Biochemist: The binder covers a surface of loops, strands and helical turns on a Pseudomonadaceae lipoprotein.

The target sequence is MPRILLLAMAALLSACASEPEKEAPPPPTVVQLQIEASADLNALPGGAGTPVRVRLYELRNATTFSRADYFSLVDKAQATLAADLVAQDELLVKPSDRQMQERTLDEGTRQFGIVVGYRELDAAVWRDVITVPLNQTSAYSLKFGARGVTVAPAPITEH

The starting minibinder is MEEIERLFEELREEFKDNPKFRLKLETYFDMFVYFLEQGDNEELIEEVYEQLLELEEAYRKYKREQ

Predicted starting complex, target first:
């Protein structure tokens, strides 16, 4: 009885130990985006606000992104950015838009690029880049004005 | 309304191989749709049409200078 019981107890303990606590994966990298657009967003000469296409880029490195022209980034993103490009997305932002987005970024992402399709590119701040801290949640205000985007840190939204 | 839609179709074909003009046309199309969805925006749609005519003239100038 004692050897069989000890082996049964050892087998149970080994079963518990043979399912070791897996090392927890690192926390995800998450960005919270507070998107706000002015009423005069991308205004026509008469002053009426109009929508813009906003393109978002997950990047391993922002050097090429920061130097490329608008059309290379928008029309030929993959060829332009090559291995720097992790993911891309696009949304339409309308005058007076207000929204909150939360995005889980790829683990390879180090930078978050923003490109804005303003009507008059030469007169606009149409590009920006955020260095994203890994394995944590960070928040940013994205304000789209008449002729430019402004990016700033924002408070994280928690309960 | 039919004039602006016909112009968009014509310019889409004309600009298809020139990304600078094609992407600007896309911007004006987004404006056109936006004003249509609001309704009662005839004056604003006319302003978009004027911008399209300027874009077409800029393209003809660009082609002459090639």

How do they meet?

Structural biologist: The binder's second helix runs from target F71, V74 and D75, past R53 and L92, to P51, K94 and P95. Its third helix meets the target loop from L44 to A48. All structures and binding effects here are computed, not measured.

Biochemist: Take F35Y, L44I and E47K. Binder F35 packs against target L44 and T50, binder L44 against A48, and E47 touches target L44 and hydrogen-bonds to the G46 backbone.

Structural biologist: The variant ranks lower than the starting design, our incumbent. Y35 hydrogen-bonds to the target's G49 backbone, while I44 and K47 make no stable contact. One new bond probably cannot repay the lost packing.

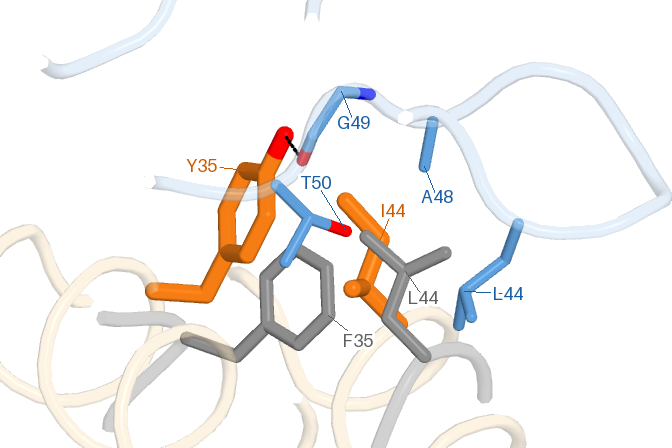
F35Y and L44I near target L44, A48, G49 and T50, with old side chains gray, new ones orange and target residues blue. Only one of the repeated predictions is pictured each time, with dashes for its possible hydrogen bonds; the text follows the consensus of the predictions, so the two can differ.

Biochemist: What about K24R, where the lysine only grazes target R119?

Structural biologist: The ranking is essentially unchanged. Arginine keeps the charge and the marginal contact, and the incumbent stays.

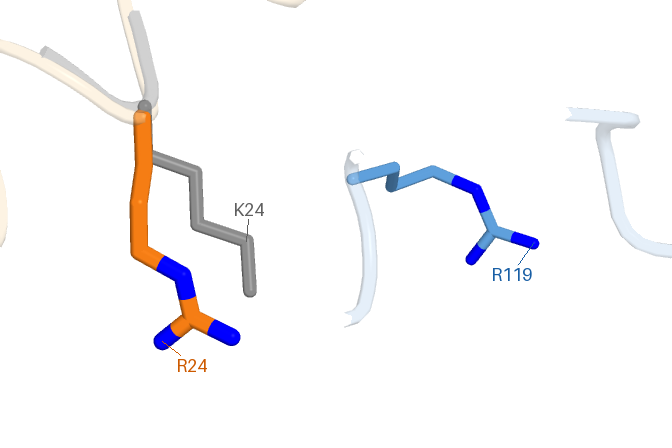
K24R beside target R119.

Biochemist: And P19R, T27H and Y34R? P19 rests on target D75, T27 brushes N42, G117 and R119, and Y34 lies against P51, K94 and P95.

Structural biologist: The predicted effect is strongly negative, and the binder cannot be placed reliably. An arginine near target K94 may be repelled, but the three mutations cannot be separated.

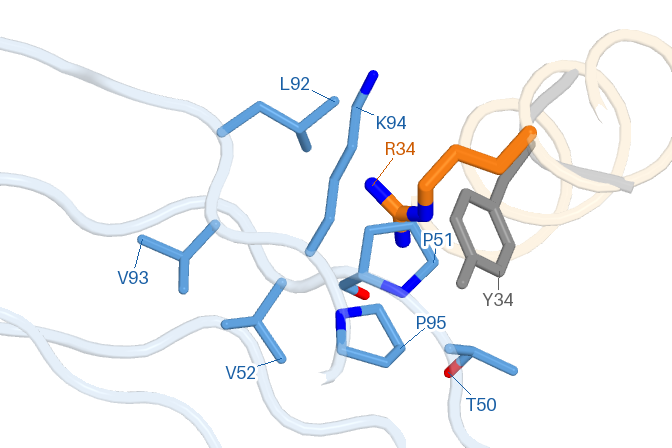
Y34R overlaid on the incumbent's pose, near target P51, K94 and P95.

Biochemist: E47A alone removes the side chain that touches target L44 and bonds to G46.

Structural biologist: It ranks about level and is not kept. A47 hardly reaches target L44, and binder L44 leaves A48, so these loop contacts seem dispensable.

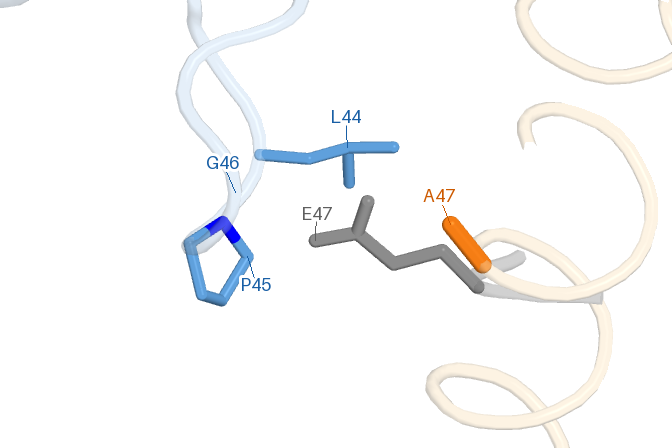
E47A beside target L44, P45 and G46.

Biochemist: Consider D30I, Y34Q and V48W. D30 forms a salt bridge with target R53 and touches L92, Y34 covers P51, K94 and P95, and V48 skims target L44.

Structural biologist: They are predicted to weaken binding greatly, leaving no trustworthy pose. Losing both a charge pair and an aromatic ring could explain it, as could the bulky tryptophan.

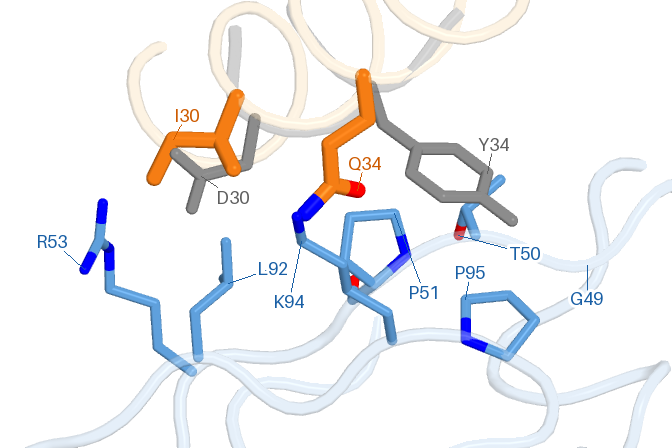
Y34Q and D30I overlaid on the incumbent's pose, near target P51, R53, L92 and K94.

Biochemist: L23P replaces a leucine packed against target F71 and V74.

Structural biologist: The computed effect is neutral, so leucine stays. P23 keeps both contacts, though binder P19 leaves D75. Proline often disrupts helices, but may be tolerated this near the helix's start.

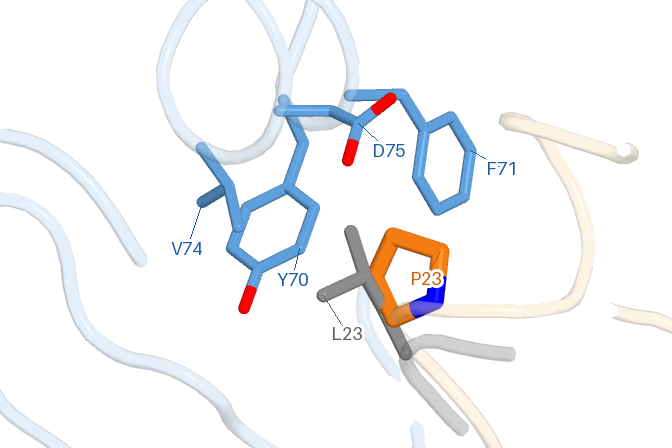
L23P beside target F71 and V74.

Biochemist: How do R22V, L23Y and E47D fare? R22 pairs with target D75, L23 sits on F71 and V74, and E47 meets target L44 and G46.

Structural biologist: They rank far lower. Y23 packs against target Y70 and F71 and bonds to the Y118 backbone, but V22 and D47 hold no contact, and binder Q51 leaves P45. The lost salt bridge is one plausible cost.

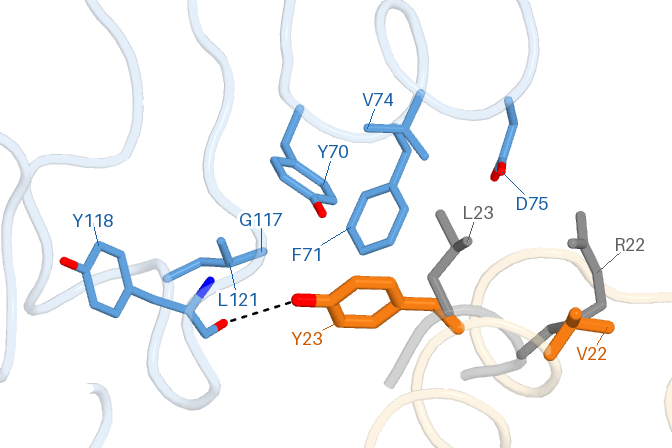
L23Y and R22V near target Y70, F71, D75 and Y118.

Biochemist: Take K20E, M31K and Y34L. K20 leans on target F71, M31 on L44, T50 and R119, and Y34 on P51, K94 and P95.

Structural biologist: This is computed to be highly unfavorable, with no dependable placement. K31 would bring positive charge toward target L44 and R119, probably a poor match, though the other mutations may contribute.

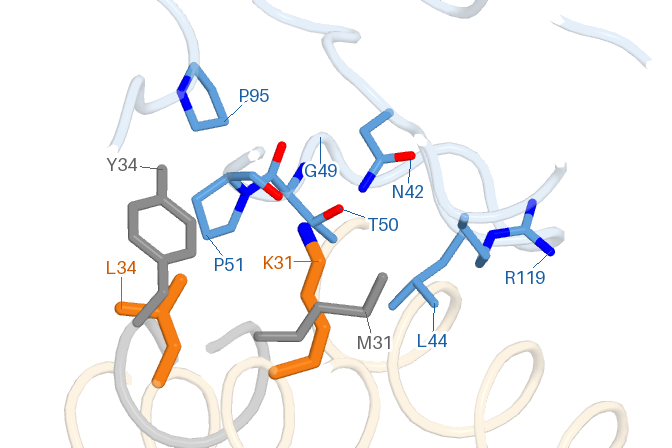
M31K and Y34L overlaid on the incumbent's pose, near target L44, T50, P51 and R119.

Biochemist: What of L23F, K24Y and E47P? The originals touch target F71 and V74, R119 faintly, and L44 and G46, respectively.

Structural biologist: Expect them to hurt badly. F23 spreads across target Y70, F71, G117, R119 and L121, while Y24 and P47 make only glancing contacts. Binder L44 and Q51 lose their hold on the loop, perhaps because proline distorts the third helix.

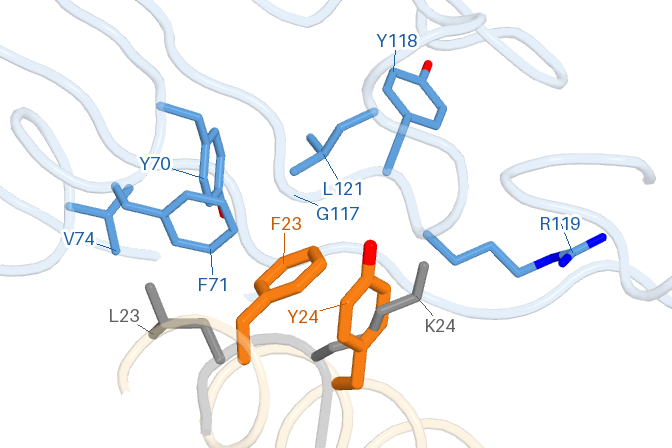
L23F and K24Y near target Y70, F71, R119 and L121.

Biochemist: D30P, Y34H and E47I alter the contacts with target R53 and L92, the P51, K94 and P95 patch, and the L44 loop.

Structural biologist: The predicted effect is heavily negative. P30 touches target P51 and L92 without a salt bridge, H34 keeps only P51 and P95, and I47 loses contact. Binder R12 now approaches target R53 and R55, so repulsion may add to the cost.

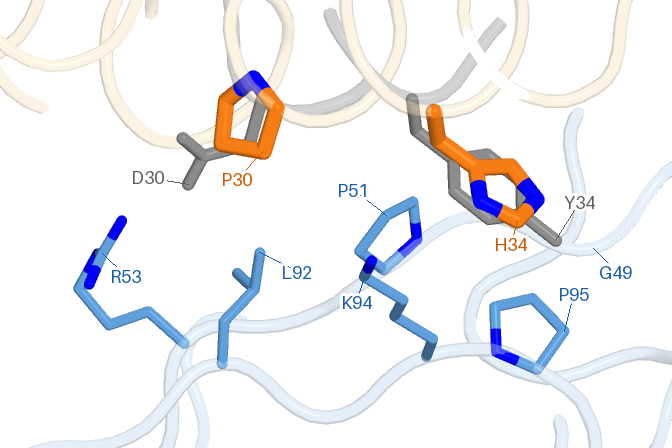
Y34H and D30P near target P51, R53, L92 and P95.

Biochemist: And P19R, K24Q and Y34M? P19 touches target D75, K24 grazes R119, and Y34 spans P51, K94 and P95.

Structural biologist: That ranks much lower, and the binder shifts. R19 meets target F71, Q24 bonds to the R119 backbone, and M34 keeps P51 and K94. Binder K20, L23 and F35 each lose a contact, suggesting a poorer overall fit.

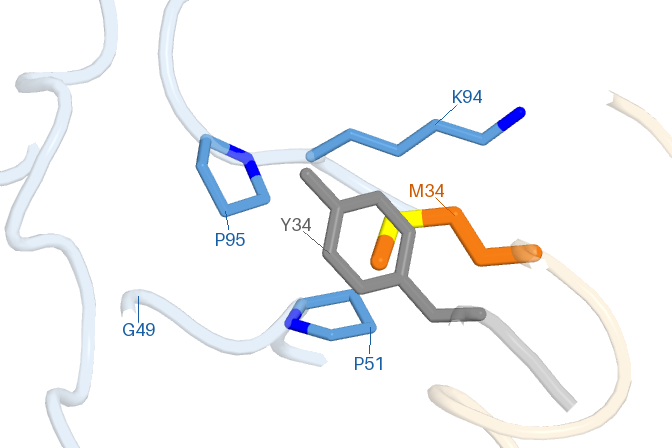
Y34M beside target P51, K94 and P95.

Biochemist: L23I swaps the leucine on target F71 and V74 for its isomer.

Structural biologist: It is predicted to strengthen binding and becomes the incumbent. I23 keeps both contacts and adds target D75. Branching nearer the backbone probably fits this patch more closely.

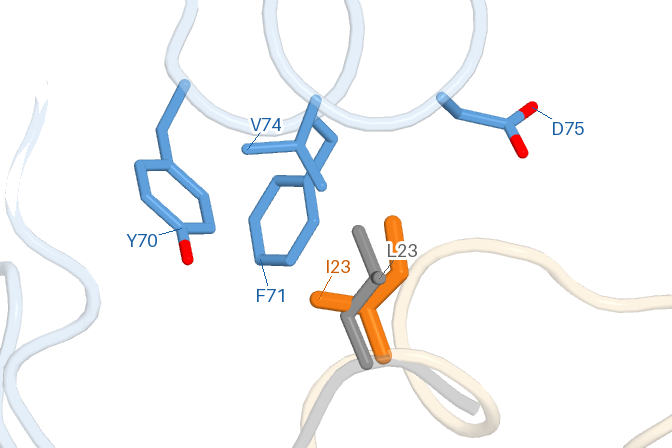
L23I beside target F71, V74 and D75.

Biochemist: On that background, consider P19V, M31I and V48L. P19 touches target D75, M31 reaches L44, T50 and R119, and V48 skims target L44.

Structural biologist: The set is computed to be favorable, and all three join the incumbent. V19 retains D75, I31 packs only against T50, and L48 still skims target L44, while binder L44 leaves A48. The contacts do not explain the gain, and no single mutation can be credited.

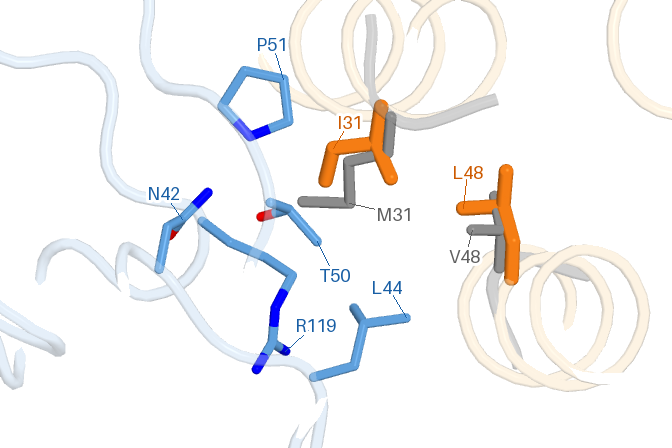
M31I and V48L near target L44, T50 and R119.

Biochemist: Y34A removes the ring lying on target P51, K94 and P95.

Structural biologist: It ranks below the incumbent. A34 reaches only P51. This single mutation suggests that the ring's broad packing against the prolines and lysine chain matters.

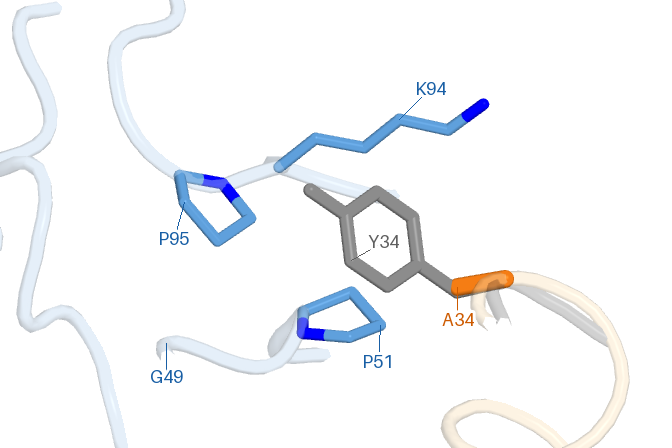
Y34A beside target P51, K94 and P95.

Biochemist: What about Y28Q, F35H and E47Y? Y28 rests on target R119, F35 on L44 and T50, and E47 meets L44 and G46.

Structural biologist: They are expected to hurt considerably. Q28 loses contact, H35 bonds to the target's G49 backbone, and Y47 packs against target L44 and P45. Binder E37 also loses its salt bridge to K94. Replacing two packed rings with more polar groups may be costly.

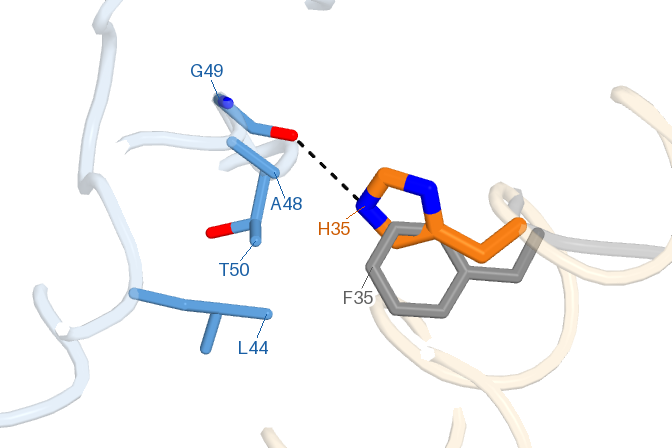
F35H near target L44, G49 and T50.

Biochemist: Take D30N, I31K and E37H. D30 pairs with target R53, I31 sits on T50, and E37 pairs with K94.

Structural biologist: The variant ranks far lower and has no credible pose. Removing two acids and adding a lysine probably suits this basic surface poorly.

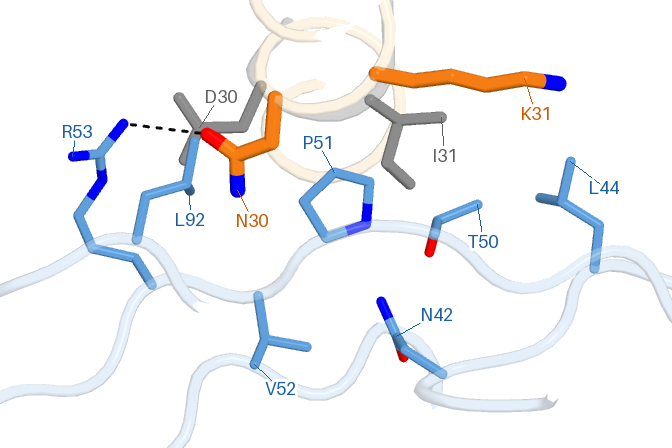
D30N and I31K overlaid on the incumbent's pose, near target T50, R53 and L92.

Biochemist: Which design ranks highest overall?

Structural biologist: The one carrying P19V, L23I, M31I and V48L. It ranks above the start, with a confidently predicted interface.

Its sequence is MEEIERLFEELREEFKDNVKFRIKLETYFDIFVYFLEQGDNEELIEELYEQLLELEEAYRKYKREQ

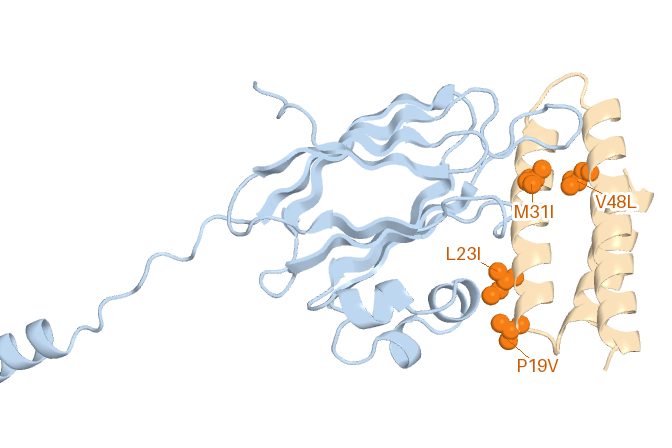
The final complex, with the target pale blue, the binder pale orange and mutated side chains as orange spheres.

Biochemist: What does this target want from a binder?

Structural biologist: The predictions favor isoleucine at binder position 23, against target F71, V74 and D75, and tyrosine at 34, across P51, K94 and P95. Single mutations support both, and suggest that 24 and 47 tolerate some change.

The remaining evidence comes from combined mutations and is less certain. It favors nonpolar side chains at 31 and 35 near target T50, a ring at 28 against R119, and complementary charges: binder R22 for D75, D30 for R53 and E37 for K94. The predictions argue against breaking those pairs, putting positive charge at 31 or 34, placing large rings at 23, or trading F35's packing for a hydrogen bond.